# A nanobody against competence protein TfoX

A phenylalanine on a strand of the competence protein TfoX, from Bacillota, lay at the centre of the site studied here, offering both an aromatic ring for packing and a backbone for hydrogen bonding. Around it were a helix bearing acidic and aliphatic side chains, a short loop ending in an aspartate, and a basic stretch near the C terminus.

Target sequence: MATKRETLEQLLDRLTPHADVSFRAMMGEYVLYCGGKVVGGLYDGRLLVKPVAAACAMLPEAPLELSYDGAKPMLRVPFELPGETLAALFTAVADALPEPKKRRE

Starting nanobody: AVQLQASGGGFVQPGGSLRLSCAASGFDYEYLPMGWFRQAPGKEREFVSYISQLGSKTYYADSVKGRFTISRDNSKNTVYLQMNSLRAEDTATYYCAKAKRSSSIYSESDYDYWGQGTQVTVSS

Co-folded model of the target and the binder:
């Protein structure tokens, strides 16, 4: 079970012009950050994001899937969406999440 | 706490070389898109170089092209600036910073975290 590095590279090429997207490699998969917040990941080649209300509203047809057995369900995002649309989605997810500012020192 | 630590500055004669390092710590993520800026006394901070998260894209100010090389070591979460053929006009405090987006890299406002800087002095 793994995500190819090429999949991450293609995604980042589409996202980084439009949004502050970063990643961490973890056990053959990738955790994805937007604005310093965890918004989702790449799991077994699938792009999954946290199912916040704004994201679900943007993708009402998208299924919920597990990143791994026992994980909370996440929203499966179509890879073929335009980069600006993916960036808007990632930004909407990040905006719904708590600020990480209390550890800035 | 999130920190960018620039180091490797010093005194060097014209034509000499220095290697600057920028080590990142306290970030929950890896492979930061990074830039180098410099500021001479009485001048505004200016763009020097940029490297993308994966190292696949690099950009340089015209004044340093061919003399400076930006690189990264993914295993150390560190970005380097190799400065060769140094000139008096390269004298400045050098700062590393984390970029926000790959489409806008040339201005201070394109960067959201900054290192403290390291002094480079080129003098005969």
């Amino acid at each position: 079970m793994a995500t190819k590095r090429e999949t991450l590279e293609q995604l980042l090429d589409r996202l980084t012009p439009h949004a502050d997207v970063s990643f961490r490699a973890m056990m053959g998969e990738y955790v994805l950050y937007c604005g310093g917040k965890v918004v989702g990941g790449l799991y077994d080649g699938r792009l999954l994001v946290k199912p916040v209300a704004a994201a679900c509203a943007m993708l009402p047809e998208a299924p919920l899937e597990l990143s791994y057995d026992g994980a909370k369900p996440m929203l499966r995002v179509p890879f073929e969406l335009p980069g600006e649309t993916l960036a808007a989605l990632f930004t909407a997810v990040a905006d719904a999440l708590p600020e990480p500012k209390k550890r800035r020192e | 706490a999130v920190q960018l630590q620039a180091s490797g500055g010093g005194f060097v004669q014209p034509g000499g070389s220095l290697r600057l390092s920028c080590a990142a710590s306290g970030f929950d993520y890896e492979y930061l898109p990074m830039g180098w800026f410099r500021q001479a006394p009485g001048k505004e901070r200016e763009f020097v170089s940029y490297i993308s998260q994966l190292g696949s894209k690099t950009y340089y100010a015209d004044s340093v092209k061919g003399r400076f090389t930006i690189s990264r070591d993914n295993s150390k979460n560190t970005v380097y600036l190799q400065m060769n053929s140094l000139r008096a006009e390269d004298t400045a405090t050098y700062y590393c910073a984390k970029a926000k987006r790959s489409s806008s890299i040339y201005s201070e406002s394109d960067y959201d975290y900054w290192g403290q800087g390291t002094q480079v002095t080129v003098s005969s």

All structures and outcomes reported here are a structural model's predictions, plausible but untested by experiment. Residues are numbered sequentially along each chain, without an antibody numbering scheme.

At the start, the binder's CDR1 ran along the target strand around F23, CDR2 reached the helix, and CDR3 covered target T16 to D20. Each trial mutated the best design so far, the incumbent, and was compared with it.

## Trial 1: K100R and D110N

Both mutations fell in CDR3, where K100 grazed target A19 and D20 and D110 had no lasting contact. Predicted binding was improved, and the pair was carried forward. R100 rested against target D20, N110 stayed off the interface, and binder K57 gained a salt bridge to target D13. Closer packing or the loss of a negative charge may have suited this acidic region, but the two effects were not separated.

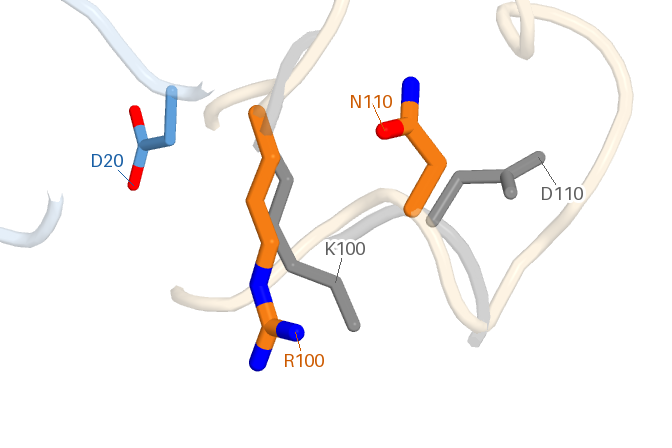
K100R and D110N with target D20, showing old side chains in gray, new ones in orange and the target in blue. These views use one predicted model apiece and draw its polar contacts as dashes; the description keeps to bonds found in a majority of the models.

## Trial 2: Y29E and Y106G

In CDR1, Y29 had lain against target S22 and Y33, while Y106 in CDR3 had no regular partner. Replacing both improved predicted binding and gave a new incumbent. E29 kept the packing and added a hydrogen bond to target S22 and a salt bridge to target R103, whereas G106 made no steady contact. An acid facing the basic C terminus is a plausible explanation, although the glycine may also have altered CDR3.

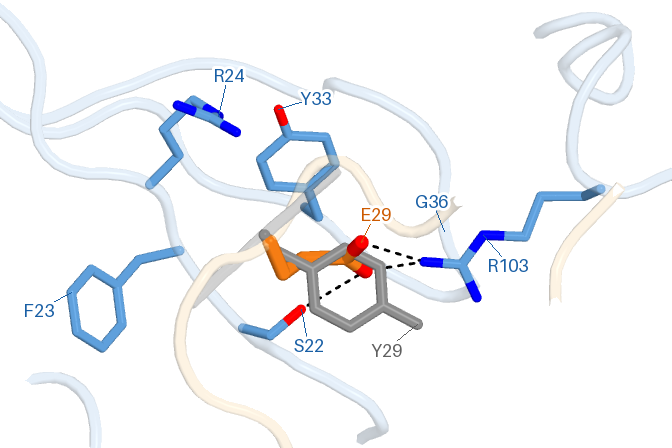
Y29E with target S22, F23, R24, Y33, G36 and R103.

## Trial 3: A99R and S103K

Long basic side chains replaced two small ones in CDR3. A99 had brushed target D20, and S103 had nestled against target P17, hydrogen bonding to its backbone. Predicted binding was greatly reduced, and the incumbent stood. The model found no reliable placement for the variant, so crowding at either position was only a possible cause.

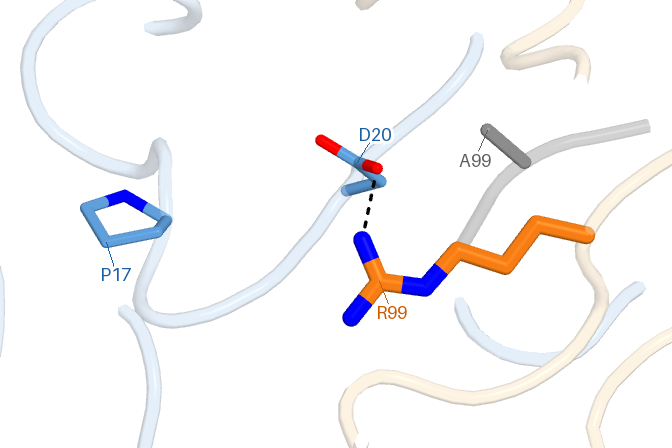
A99R with target P17 and D20.

## Trial 4: Y31I

Y31 in CDR1 had packed against target F23. With isoleucine there, predicted binding was improved, and the mutation was kept. I31 preserved the packing and also formed a backbone hydrogen bond with target F23, a role held by binder E30 at the start. The hydrogen bond to target S22 passed from binder E29 to E30, E29 settled against target R24, and binder D28 hydrogen bonded to target Y33. Beta-branched residues favor extended backbones, which may have helped CDR1 pair with the strand in a shifted register.

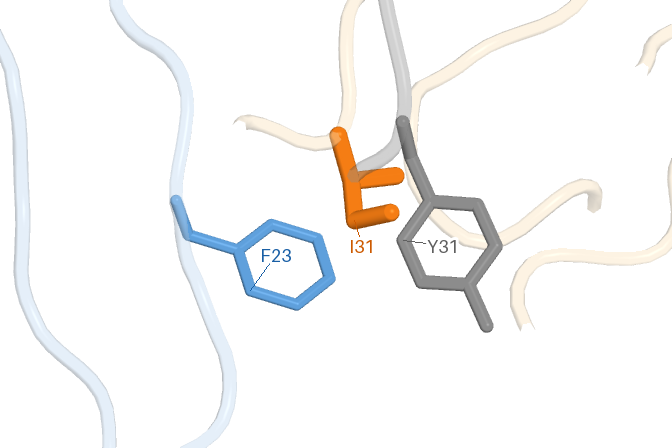
Y31I with target F23.

## Trial 5: S103W

This mutation put a bulky indole in place of the binder hydroxyl that bonded to the backbone of target P17. It sharply reduced predicted binding and was discarded. No trustworthy complex emerged. Like the earlier lysine, tryptophan was probably too large to reproduce serine's close approach to the loop.

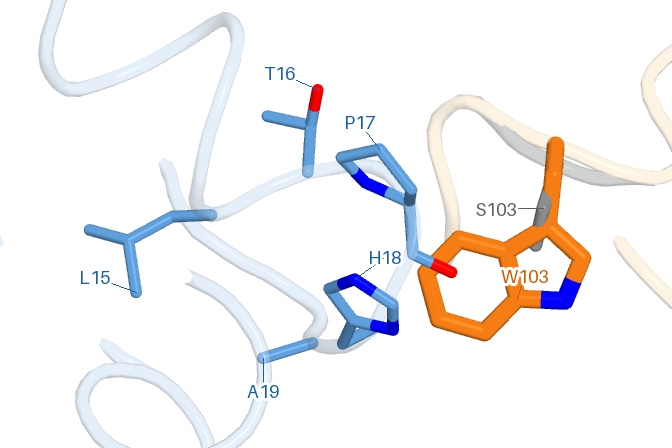
S103W laid onto the incumbent's pose, with target L15, T16, P17, H18 and A19.

## Trial 6: P33L and Q53E

Binder P33 in CDR1 had skimmed target V21. Q53 in CDR2 had hydrogen bonded to the backbone of that valine and packed against target L12 and F23. A large reduction in predicted binding followed, and neither mutation was retained. Both new residues made only glancing contact with target T16. Glutamate lacks glutamine's amide donor and would bring a charge to a nonpolar patch, though losing the proline could also have reshaped CDR1.

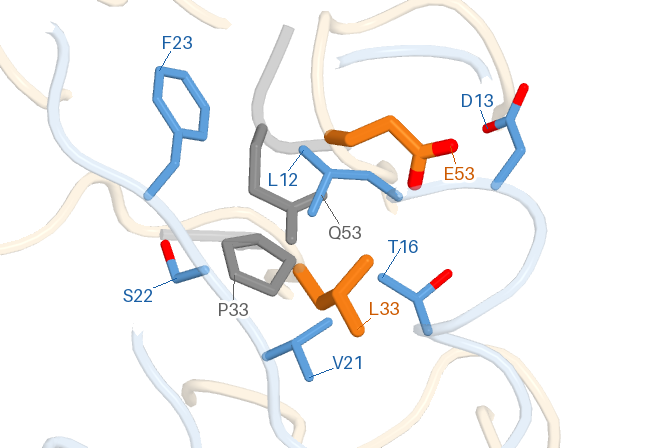
Q53E and P33L with target L12, D13, T16, V21, S22 and F23.

## Trial 7: I31V and L32Y

In CDR1, I31 had engaged target F23 through backbone pairing and packing, and L32 had only just reached target S22 and R103. Predicted binding was essentially unchanged, so the incumbent remained. V31 kept both interactions and Y32 leaned on target S22, while binder D28 lost its bonds to target Y33 and K102. Valine, also beta-branched, appeared to be an adequate substitute, although the mutations could have offset each other.

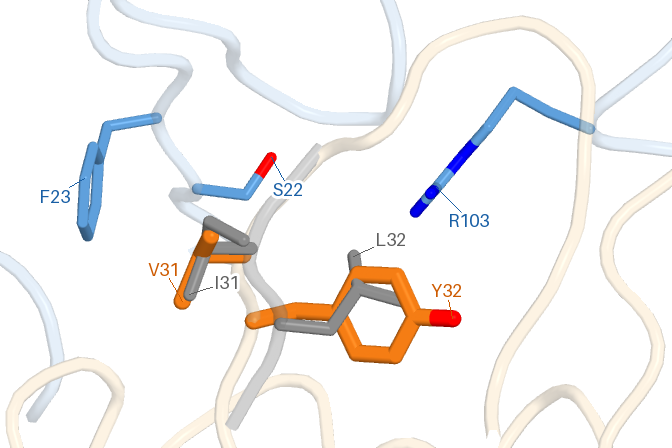
I31V and L32Y with target S22, F23 and R103.

## Trial 8: K98S

K98 in CDR3 had formed a salt bridge with target D20 while sitting near the like charge of target R103. Serine left predicted binding much reduced, and lysine stayed. The variant could not be placed with confidence. The result suggested that the salt bridge was worth more than any relief from repulsion, perhaps especially because binder D112 also lay close to target D20.

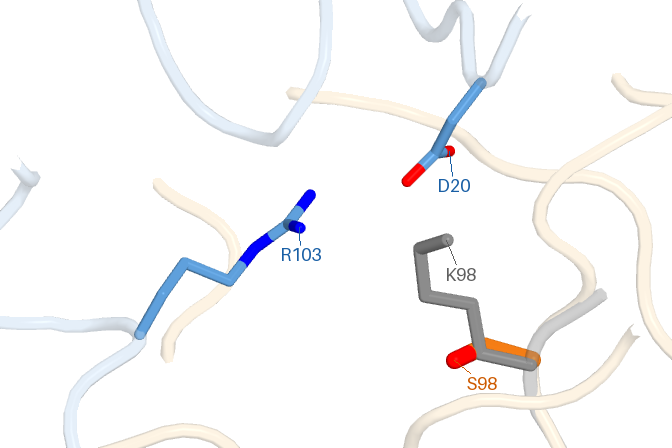
K98S laid onto the incumbent's pose, with target D20 and R103.

## Trial 9: E30D

Binder E30 had hydrogen bonded to target S22, packed against target Y33 and formed a salt bridge with target R103. Shortening it by a methylene group greatly reduced predicted binding, and the mutation was dropped. D30 instead paired with the backbone of target F23 and contacted target R24 and A25, while binder I31 lost its backbone bond. CDR1 seemed to have slipped back toward its starting register, possibly because aspartate could not reach glutamate's partners.

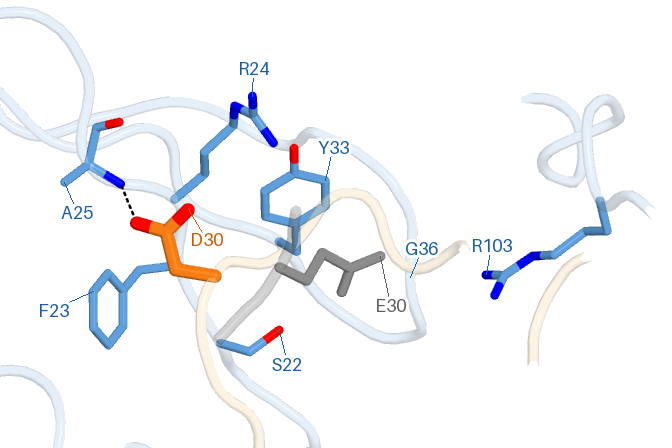
E30D with target S22, F23, R24, A25, Y33, G36 and R103.

## Trial 10: E30I

The same glutamate, with its contacts to target S22, Y33 and R103, was next exchanged for a hydrophobic residue. Predicted binding was reduced, though less severely than with aspartate, and E30 was retained. I30 still lay against target Y33 but offered neither the hydrogen bond nor the salt bridge. Packing alone apparently supplied only part of what glutamate contributed.

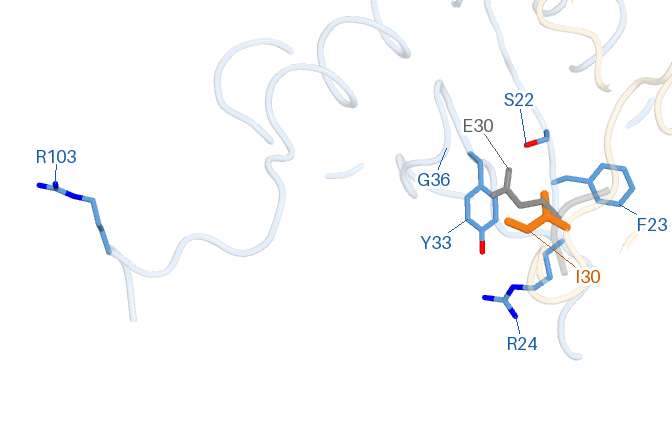
E30I with target S22, F23, R24, Y33, G36 and R103.

## Trial 11: R100K

Binder R100, which rested on target D20, was returned to lysine. This left predicted binding about the same, and the incumbent kept its arginine. K100 packed against the same aspartate, so either long cation seemed to serve. That cast doubt on arginine as the sole source of the gain in the first trial.

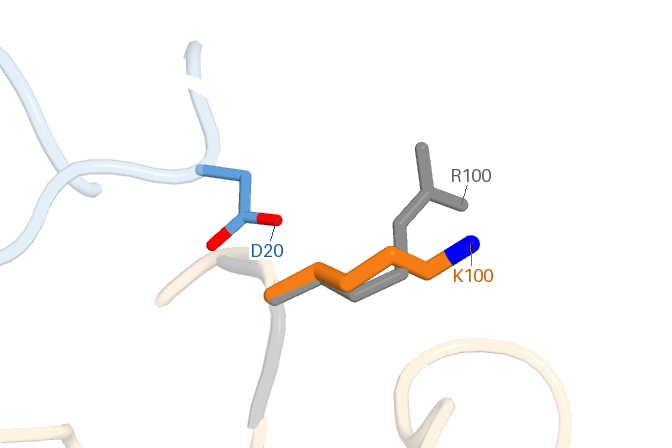
R100K with target D20.

## Trial 12: L32I and Q53F

Binder L32 had been at the fringe of target S22 and R103, whereas Q53 had engaged target L12, F23 and the V21 backbone. Predicted binding was strongly reduced, and the pair was rejected. The model settled on no dependable arrangement. Phenylalanine, like glutamate before it, cannot donate glutamine's hydrogen bond, which pointed to position 53, although neither replacement was tested alone.

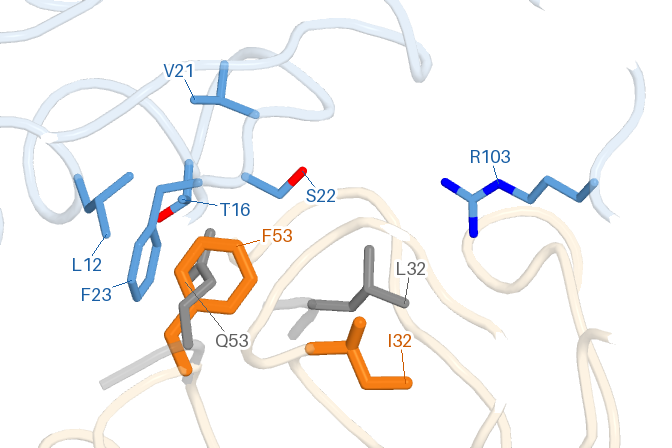
Q53F and L32I with target L12, T16, V21, S22, F23 and R103.

## Trial 13: S56D and R100K

S56 in CDR2 had hydrogen bonded to target E9, and R100 in CDR3 had lain against target D20. Together the mutations reduced predicted binding by a wide margin, leaving the incumbent in place. K100 kept its contact, but D56 lost the hydrogen bond and sat near target D13. Since R100K alone had been neutral, the likely cause was the new carboxylate facing an acidic helix.

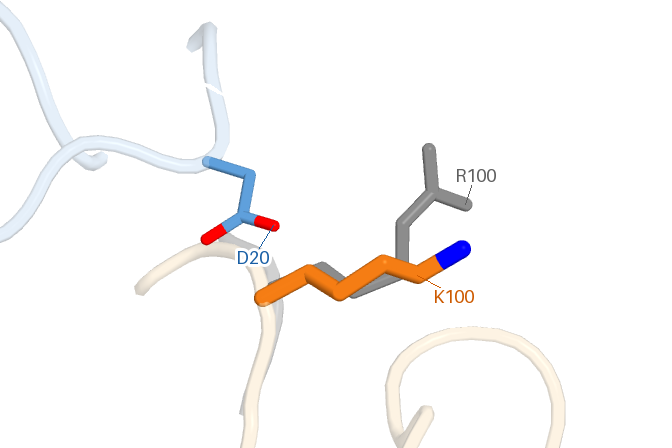
The R100K mutation with target D20.

## Trial 14: A99R and R100K

These neighbors in CDR3 both met target D20, A99 faintly and R100 more closely. Predicted binding was heavily reduced, and the variant, which had no convincing bound position, was set aside. The neutral result for R100K alone implicated A99R, in agreement with the third trial. Position 99 probably lacked room for arginine, however attractive the nearby acid.

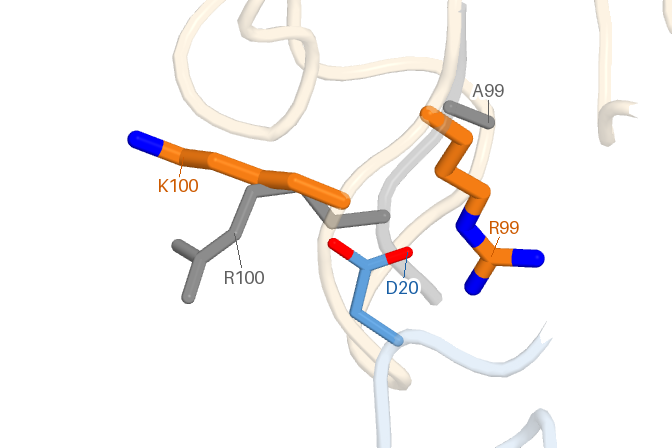
R100K and A99R laid onto the incumbent's pose, with target D20.

## Trial 15: R101V

R101 in CDR3 had stretched across target P17, H18 and A19 and hydrogen bonded to the H18 backbone. With valine, predicted binding was greatly reduced, so arginine remained. The complex was too uncertain for new contacts to be read. A short, branched side chain presumably could neither span the loop nor supply the hydrogen bond.

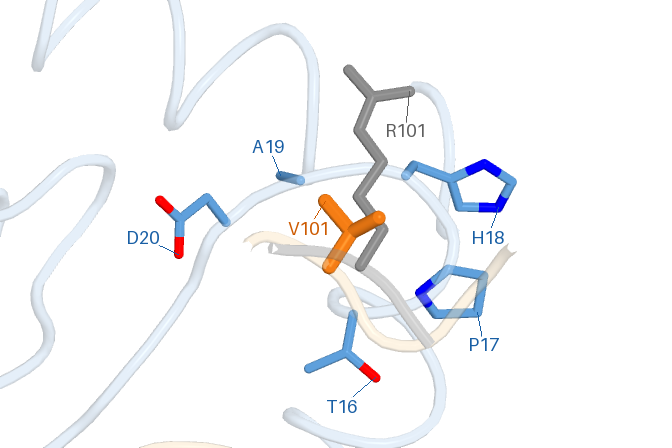
R101V laid onto the incumbent's pose, with target T16, P17, H18, A19 and D20.

## Trial 16: K57I

K57 in CDR2 had formed a salt bridge with target D13 on the helix. Isoleucine brought a steep reduction in predicted binding and was not adopted. I57 scarcely reached the aspartate. Binder Q53 also lost its packing against target L12, and binder I31 its backbone bond to target F23, suggesting that the salt bridge helped to seat the wider interface.

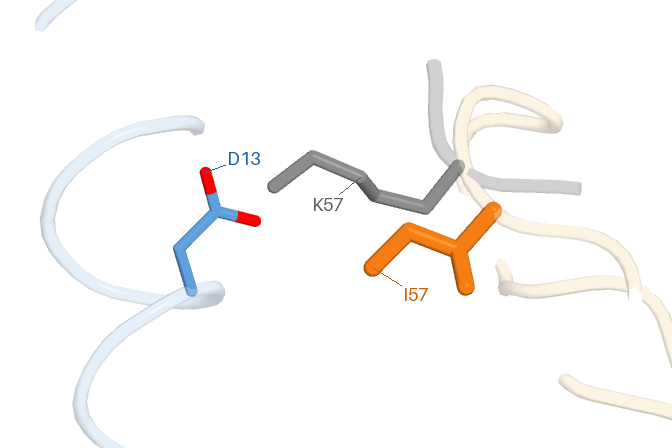
K57I with target D13.

## Trial 17: L32I and R100G

Binder L32 had lightly touched target S22 and R103, and R100 had packed against target D20. Predicted binding was reduced severely, and the incumbent held. No well-defined complex was obtained. Glycine would remove a cation beside the aspartate and loosen CDR3, but L32I was never tried alone and may have shared responsibility.

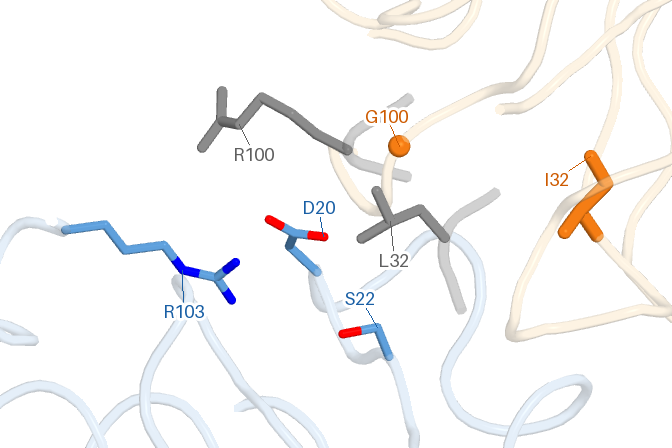
R100G and L32I with target D20, S22 and R103.

## Trial 18: K57Y and R100N

Neutral residues replaced two binder cations, K57 at target D13 and R100 at target D20. The variant showed greatly reduced predicted binding and was not kept. Its position on the target was unresolved. Weaker charge complementarity would fit the earlier results at both positions, although the loss could not be divided between them.

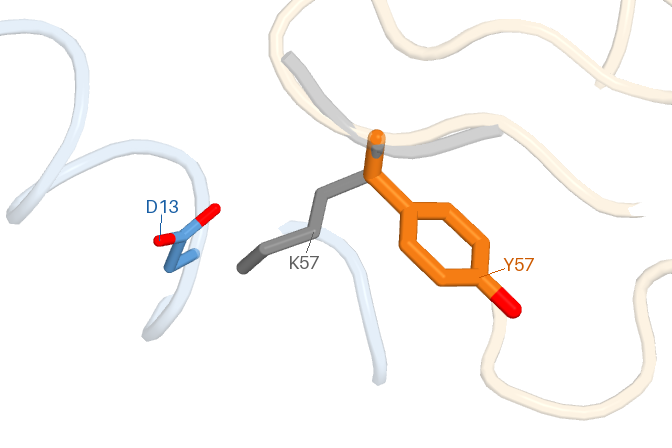
K57Y laid onto the incumbent's pose, with target D13.

## Trial 19: L32T

A small polar residue replaced binder L32, which had made marginal contact with target S22 and R103. Predicted binding was effectively unchanged, and leucine stayed. T32 packed against target S22 and binder Q53 gained a hydrogen bond to target T16, while binder D28 lost one to target Y33. These and other small gains and losses may have balanced.

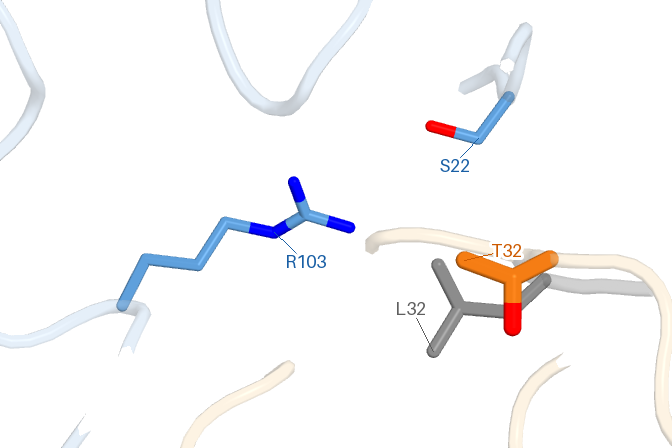
L32T with target S22 and R103.

## The final design: Y29E, Y31I, K100R, Y106G and D110N

The best design overall was the incumbent established in trial 4. Its predicted binding was greatly improved over the starting nanobody, and its interface was modelled with confidence.

Final sequence: AVQLQASGGGFVQPGGSLRLSCAASGFDEEILPMGWFRQAPGKEREFVSYISQLGSKTYYADSVKGRFTISRDNSKNTVYLQMNSLRAEDTATYYCAKARRSSSIGSESNYDYWGQGTQVTVSS

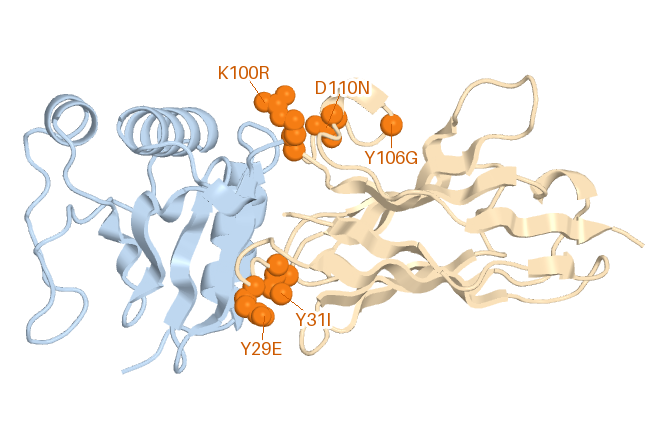
The whole final complex, with the target in pale blue, the binder in pale orange and side chains that differ from the start as orange spheres.

## What TfoX wants from a binder

Along the target strand, the predictions favored a beta-branched hydrophobic residue at binder position 31, paired with target F23. They also favored glutamate at position 30, with the length and charge to engage target S22 and R103, over either aspartate or isoleucine. Binder D28 added a salt bridge to target K102, and position 32 tolerated threonine or, alongside V31, tyrosine.

Against the helix, the favored binder had lysine at 57 for target D13 and a neutral hydrogen bond donor such as serine at 56 for target E9. Glutamine at 53 bonded to the target V21 backbone. Binder L54 packed among target L8, L12 and F23, though it was never varied.

At the loop, the predictions favored lysine at binder position 98 and either arginine or lysine at 100 beside target D20, with arginine at 101 lying across target P17 to A19. Small residues completed the fit: alanine at 99, serine at 103, and the unvaried serine at 102, which bonded to target T16. The changes to avoid, on these predictions, were adding bulk at binder positions 99 or 103, placing acids opposite the helix, and removing the cations that faced target D13 and D20.